# An antibody Fv against the helical face of CsoR

The binder covers a largely helical surface of CsoR, a bacterial copper-sensing transcriptional repressor. Alanine, glycine and isoleucine make up much of this face, with a histidine and a glutamine among them and lysines along its length.

Target sequence: MDSKIVHSPKHKDTLKLIKIAEGHLVGIEKMIESDRYCIDISKQILALIAILKKANTEILKRHLETCVKSAAKGENFDEKIKELESIIEYLSKGRD

Starting Fv: VH: QVQLQESGPGLVKPSQTLSLTCSFSGFSKSDPTDMYGWIRQPSGKGLEWLAYIILEIAINYNPSLKSRLTISKDTSKNQVSLKITSVTAADTAVYFCARSEPYLFEYWGQGTLVTVSS VL: DIQMTQSTSSLSASVGDRVTITCRASQRISRHVAWYQQKPGKAVKLLIYYSYFLESGVPSRFSGSGSGTDYTLTISSLQQEDFATYFCQQSYGLFLTFGQGTKLEIK

A model of the two together, with the target as the first chain:
């Protein structure tokens, strides 16, 4: 019945953060349903955004580690670097 | 290495305000998801969550105690504080601070005993 | 709000036994359950989160399961150092609550 982790995924740290975000989102939903003060709701949303940004950073960090491993083995990693560069460019434009 | 240490008055008289400080070290100040919380445990009893603060702005309190609690964080001093007003003997407990990703308390202090007595 | 009930306050077992500690939530909480270990006078230690994820550095004899309202912590082969009080905690929403604790005593 219960889902188990059957392997240690490359992104285990990210998965932990995503599960935390799920619980946090439920809390925000409950605040909205009970008409809590809007500034308090906004502060909790900002906390959720920070959790998700950290999760994304962890994903990108693991991608970079993959690129470094490929380079150390003499493998071509240029496409992986280009993909990473496009994400970094998006983030640097401050799409907050 | 992450370290947390509670500091408190030891003894507080009824009706006074209990002030606690948690000093923390061994982590990056740039971690945007750090949560700091306070949990207490009366002698021989279970754990009771009191408060947490995330990002210095997202604060929640145990609703049964909310009117008496104030949590704050001073990032420049690496400290989190808790105040409990109008204390009674029921507030006698070991007080823990803890840190982690939100809602998971991965790192706990050793706790500090606070006794409320005339 | 959400109550967490550990109906067994104390449990006796021998080294090598399989031990199961239960926790029931007053409503469905979608596996947002953590388990903690407390030894007298010591800092509390996180064991399990999200019902079944093992925290880093925790021995593999510890495992968690459950869904809906019913959750368990299992120690597959009890060791001398596992004598402690165990707490479940829910995080389904913004208010956190702990179970009352189950004290595990070694016969």
């Amino acid at each position: 019945m219960d889902s188990k982790i059957v392997h240690s995924p490359k992104h285990k740290d990210t998965l932990k953060l995503i599960k935390i975000a799920e619980g946090h989102l439920v809390g925000i939903e409950k605040m909205i349903e009970s008409d809590r003060y809007c500034i308090d709701i906004s502060k909790q949303i900002l906390a959720l955004i920070a959790i998700l940004k950290k999760a994304n950073t962890e994903i990108l960090k693991r991608h970079l580690e993959t690129c470094v491993k490929s380079a150390a083995k003499g493998e071509n990693f240029d496409e992986k670097i280009k993909e990473l560069e496009s994400i970094i460019e998006y983030l640097s434009k401050g799409r907050d | 290495q992450v370290q947390l240490q509670e500091s408190g008055p030891g003894l507080v008289k009824p009706s006074q305000t209990l002030s606690l400080t948690c000093s923390f070290s061994g982590f990056s100040k740039s971690d945007p998801t750090d949560m700091y919380g306070w949990i207490r445990q009366p002698s021989g009893k279970g754990l009771e969550w009191l408060a947490y603060i995330i990002l210095e702005i997202a604060i929640n309190y145990n609703p049964s105690l909310k009117s008496r609690l104030t949590i704050s964080k001073d990032t420049s001093k690496n400290q989190v504080s808790l105040k409990i007003t109008s204390v009674t003997a029921a507030d006698t407990a070991v007080y823990f601070c803890a840190r982690s990703e939100p809602y998971l308390f991965e790192y706990w202090g050793q706790g500090t005993l606070v006794t409320v007595s005339s | 709000d959400i109550q967490m009930t550990q109906s067994t306050s104390s449990l006796s077992a021998s080294v090598g036994d399989r031990v199961t500690i239960t926790c029931r939530a007053s409503q469905r909480i979608s596996r947002h359950v953590a388990w903690y270990q407390q030894k007298p006078g010591k800092a509390v230690k996180l064991l399990i989160y999200y019902s079944y994820f093992l925290e880093s550095g925790v021995p593999s004899r510890f495992s968690g399961s459950g869904s809906g309202t019913d959750y368990t912590l299992t120690i597959s082969s009890l060791q001398q150092e596992d004598f402690a009080t165990y707490f479940c905690q829910q995080s389904y929403g913004l208010f956190l609550t702990f179970g009352q604790g189950t004290k595990l005593e070694i016969k």

All structures here are computed, and every verdict on binding comes from calculation rather than experiment. Residues are numbered sequentially along each chain, not by an antibody convention. Binder residues are marked heavy or light. Each mutant is built on, and compared with, the working design, meaning the best one so far.

## The heavy loops and the target's amino terminus

Heavy L55G removes a CDR-H2 side chain that rests against target Ala47 and Ala50. The predicted effect on affinity is beneficial, and the edit enters the working design. The glycine has no lasting contact of its own, but heavy Pro32 now meets target Ala50, heavy Tyr103 meets target Ile20, and light His32 meets target Lys19. The leucine may have acted as a spacer, keeping the other loops from settling onto the helices.

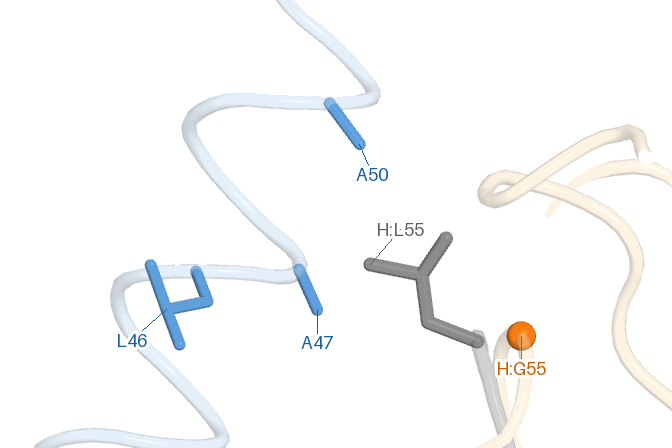
Heavy L55G is shown beside target Leu46, Ala47 and Ala50, with the old side chain gray, the new residue orange and the target's residues blue. Here and below, any dashes link polar atoms that lie close in one sampled model; a bond that most other predictions lack is treated as absent in the text.

Light R31K exchanges one positive residue for another in CDR-L1, where the arginine forms a salt bridge with target Asp2. If this edit is made, the binder is expected to bind equally well, so the arginine stays. The lysine holds no steady contact, which suggests that an ion pair with the probably mobile end of the target is worth little.

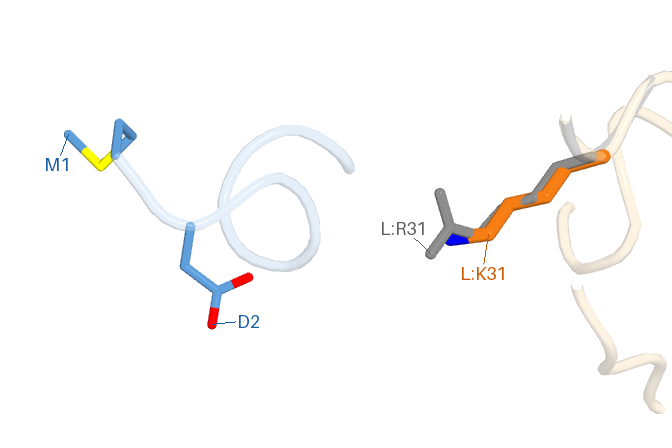
Light R31K is shown with target Met1 and Asp2.

Heavy Y103H alters a CDR-H3 tyrosine that lies against target Ile20 and His24 and hydrogen-bonds to the latter. Carrying this edit, the binder is predicted to bind better, and it becomes the working design. The histidine keeps both the packing and the hydrogen bond at target His24 but leaves Ile20. Heavy Asn60 gains a hydrogen bond to target Gln44, while heavy Ile57 and Leu104 part from target Leu46 and Lys16, respectively. A smaller polar ring plausibly preserves the pairing while letting the Fv sit more comfortably.

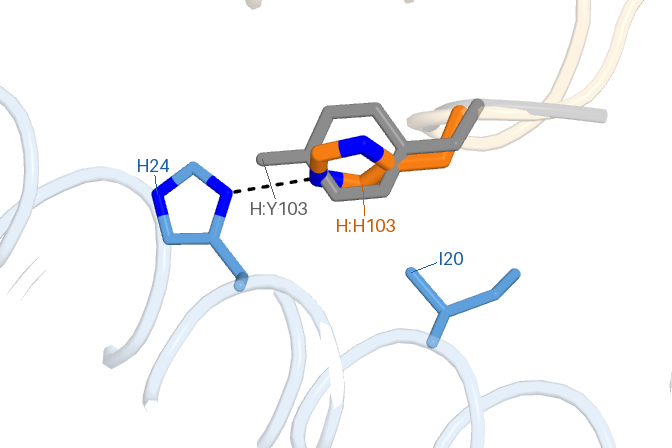
Heavy Y103H is shown with target Ile20 and His24.

Light R31S shortens the CDR-L1 arginine, which now touches target Met1 and hydrogen-bonds to its backbone. Modelled against the target, the mutant shows no change in affinity and is set aside. The serine makes no stable contact, and light His32 gains a hydrogen bond to the backbone of target Lys19 while losing touch with target Glu22. Again the target's amino terminus seems dispensable.

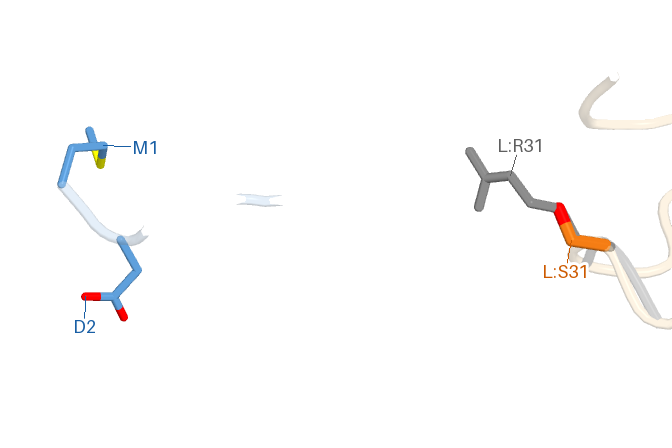
Light R31S is shown with target Met1 and Asp2.

## The heavy loop bases and the light-chain contacts

Heavy Y36D puts a small acid in place of a CDR-H1 tyrosine that has no regular partner on the target. No effect on affinity is expected, and the tyrosine remains. The aspartate does not engage the target either, which probably explains why so drastic a chemical change goes unnoticed.

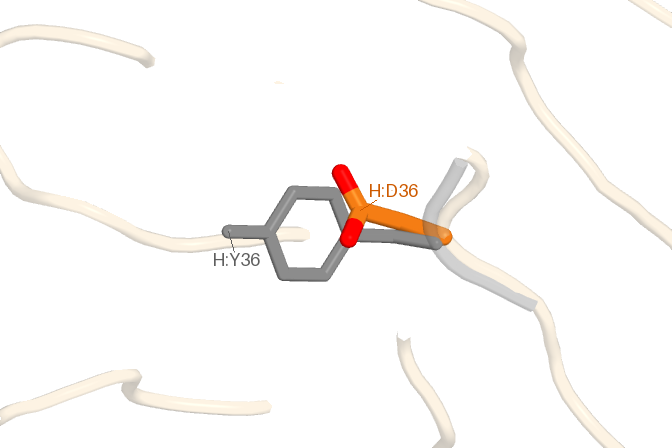
Heavy Y36D is shown with no target residue near enough to draw.

Light F53M replaces a CDR-L2 ring that leans on target Lys12 and Leu15. With this edit, the binder should bind about as well in the model, and the working design is unchanged. Methionine touches only target Leu15, so a flexible hydrophobic chain appears to be an adequate substitute for the ring.

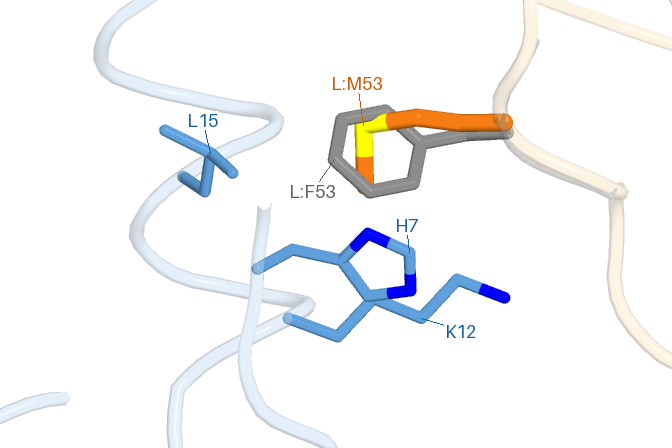
Light F53M is shown with target His7, Lys12 and Leu15.

Light L94H changes a CDR-L3 leucine nestled among target His24, Gly27, Met31 and Gln44. The mutant is predicted to bind like the working design and is not kept. Histidine retains those neighbours, reaches target Ile28, and hydrogen-bonds to the backbone of target His24 and Ile28. The new bonds may only repay the cost of taking a polar ring out of water.

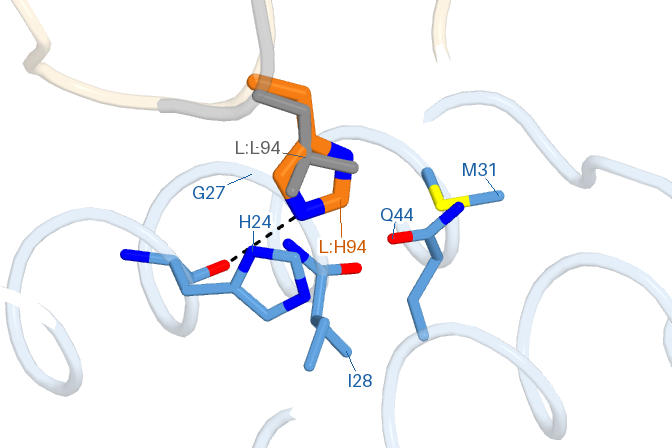
Light L94H is shown with target His24, Gly27, Ile28, Met31 and Gln44.

Heavy S100G + light F53M combines an edit to a CDR-H3 serine that has no persistent target contact with the earlier replacement of the ring on target Lys12 and Leu15. The computed result is a gain in affinity, and both edits are carried forward. The glycine does not engage the target, while the methionine this time touches both Lys12 and Leu15. Since light F53M alone was neutral, heavy S100G seems to matter, either by itself or in partnership. The contacts do not explain the gain, though glycine could allow the loop a more relaxed backbone.

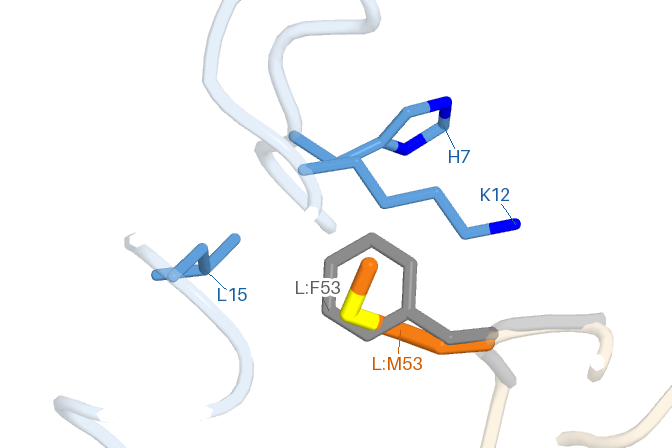
Light F53M is shown with target His7, Lys12 and Leu15.

Light Y49H + Y50F alters adjacent tyrosines. Light Tyr49, in the framework, lies along target Lys16, and light Tyr50, in CDR-L2, both touches and hydrogen-bonds to target Lys19. The predicted effect on affinity is negligible, and neither edit is retained. Each new ring stays against its lysine, but the phenylalanine cannot hydrogen-bond to target Lys19, and light Leu54 loses a backbone hydrogen bond to target Lys12. Covering the lysines' hydrocarbon stems may count for more than bonding to their tips.

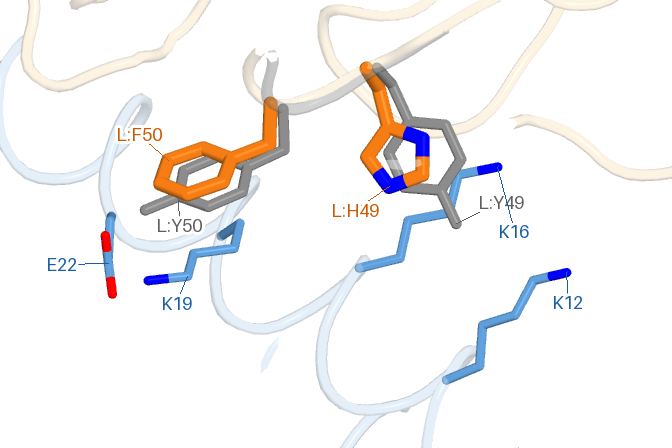
Light Y49H + Y50F is shown with target Lys12, Lys16, Lys19 and Glu22.

## Along the two target helices

Heavy T33V takes the hydroxyl from a CDR-H1 threonine that contacts target Ala50, Ile51 and Lys54 and hydrogen-bonds to that lysine. If it is made, binding is expected to be equally good, so the threonine stays. Valine keeps the packing without the hydrogen bond. Heavy Asp31 gains packing against target Lys54, while heavy Ile54 and Ala58 lose touch with target Ala47 and Gln44, respectively. The hydroxyl appears to be optional.

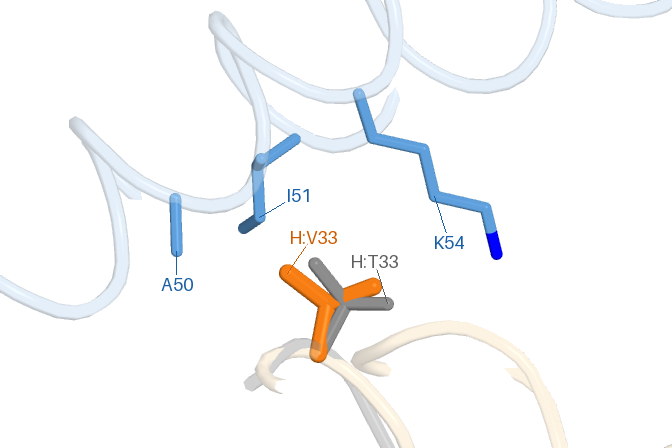
Heavy T33V is shown with target Ala50, Ile51 and Lys54.

Heavy N60Q lengthens the CDR-H2 amide that hydrogen-bonds to target Gln44. Carrying it, the binder matches the working design in predicted affinity, and the edit is dropped. Glutamine only grazes target Met31 and Gln44, and heavy Ile54 and Ala58 again lose their partners. However, heavy Ile57 reaches target Leu46 and heavy Glu101 reaches target Leu17, which may offset the losses.

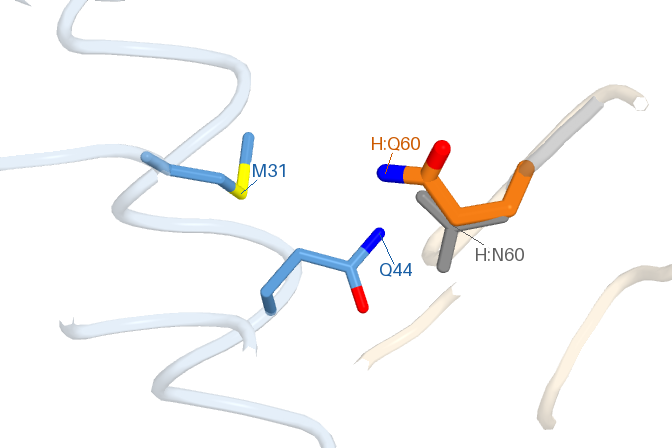
Heavy N60Q is shown with target Met31 and Gln44.

Light Y92W enlarges a CDR-L3 ring that sits on target Val26. The calculation gives no change in affinity, and the tyrosine is kept. Tryptophan spreads over target Glu22 and Gly23 as well as Val26. The contacts leave it unclear why the wider coverage brings no benefit.

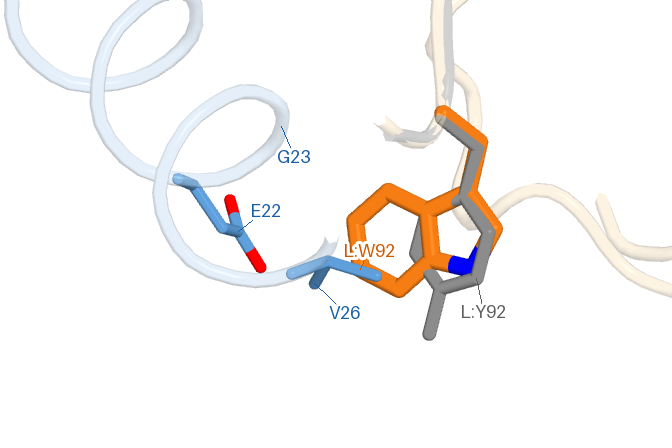
Light Y92W is shown with target Glu22, Gly23 and Val26.

Heavy P102V + light L54G replaces a CDR-H3 proline spanning target Ile20 and Ile51, along with a CDR-L2 leucine whose backbone hydrogen-bonds to target Lys12. The modelled effect on affinity is detrimental, and the pair is rejected. Both new residues keep the old contacts, so these do not account for the loss. Either edit could loosen its loop and raise the cost of ordering it on binding, but neither is tested alone.

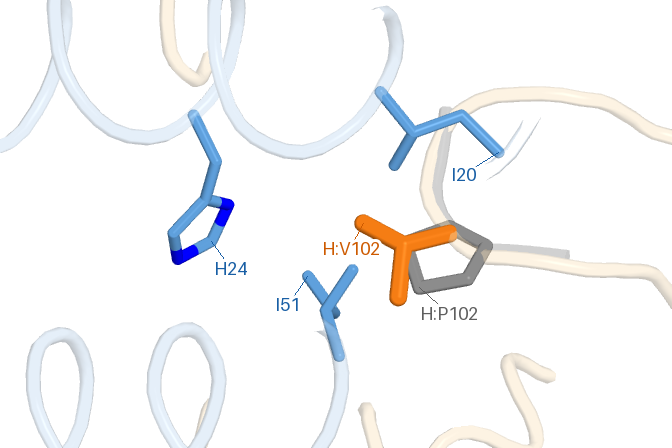
Heavy P102V is shown with target Ile20, His24 and Ile51.

Heavy T33E introduces a charge at the threonine that touches target Ala50, Ile51 and Lys54 and hydrogen-bonds to the last. With this edit, the binder is predicted to bind equally well, and the working design stands. Glutamate keeps the packing and forms a salt bridge with target Lys54, but heavy Asp31 loses its own bridge to that lysine. One ion pair seems simply to displace another.

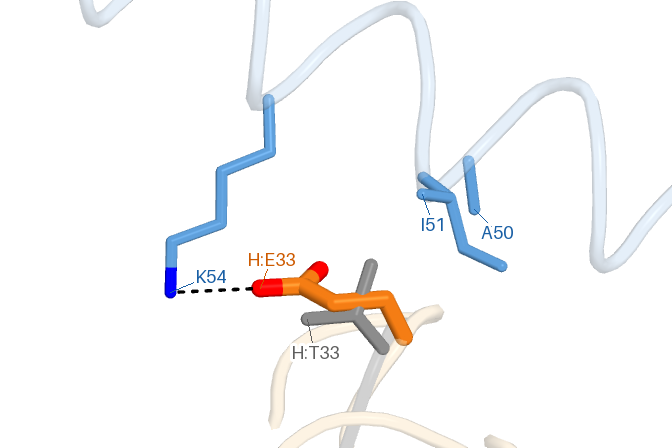
Heavy T33E is shown with target Ala50, Ile51 and Lys54.

Heavy I54V trims a CDR-H2 isoleucine that abuts target Ala47. Computed affinity is essentially unchanged, and the edit is not adopted. Valine still reaches the alanine, suggesting that the extra carbon adds little.

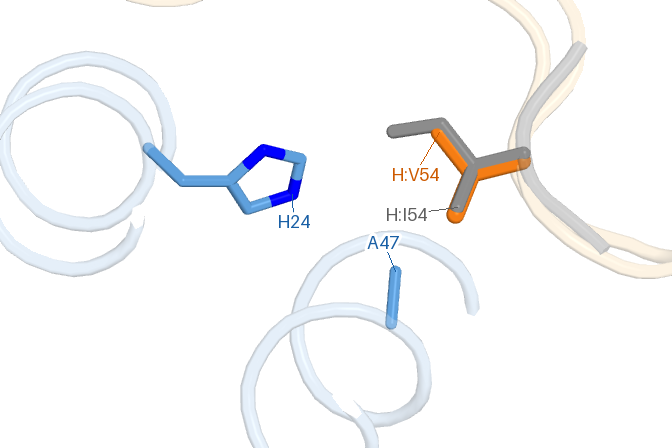
Heavy I54V is shown with target His24 and Ala47.

## The interface as a whole

The best design carries heavy L55G + S100G + Y103H and light F53M. It is predicted to bind far better than the starting Fv, and its interface is modelled with confidence.

Final Fv: VH: QVQLQESGPGLVKPSQTLSLTCSFSGFSKSDPTDMYGWIRQPSGKGLEWLAYIIGEIAINYNPSLKSRLTISKDTSKNQVSLKITSVTAADTAVYFCARGEPHLFEYWGQGTLVTVSS VL: DIQMTQSTSSLSASVGDRVTITCRASQRISRHVAWYQQKPGKAVKLLIYYSYMLESGVPSRFSGSGSGTDYTLTISSLQQEDFATYFCQQSYGLFLTFGQGTKLEIK

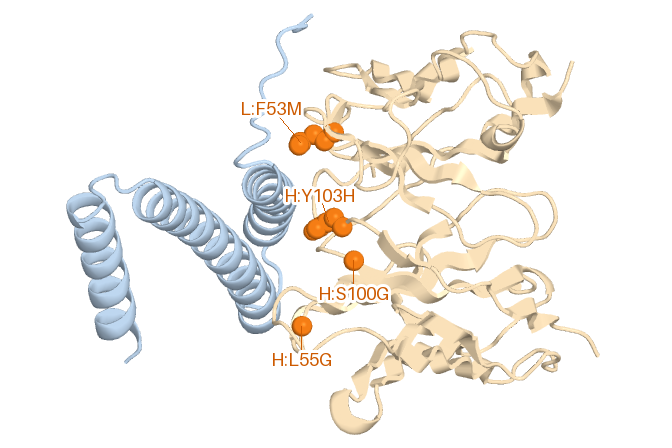
The final complex is shown with the target pale blue, the binder pale orange and the side chains that differ from the start as orange spheres.

The predictions favor a binder whose CDR-H3 covers the target's hydrophobic centre, with heavy Pro102 across target Ile20 and Ile51, heavy Leu104 on target Ile20, and a compact polar ring at heavy 103 paired with target His24. They prefer glycine at heavy 55, opposite the target's alanines, and glycine at heavy 100 together with methionine at light 53.

Around this centre, heavy Asp31 and Glu101 pair with target Lys54, and heavy Glu106 and light Glu55 with target Lys16, although no mutant tests these acids. Rings at light 49, 50 and 92 and a branched hydrophobic residue at heavy 54 supply packing with some latitude in identity. Heavy 33 and light 94 likewise accept substitutes that keep their packing.

The predictions argue against a bulky leucine at heavy 55 and against combining valine at heavy 102 with glycine at light 54. They give no reward for a larger ring at light 92, another acid at target Lys54, or a hold on the target's amino terminus.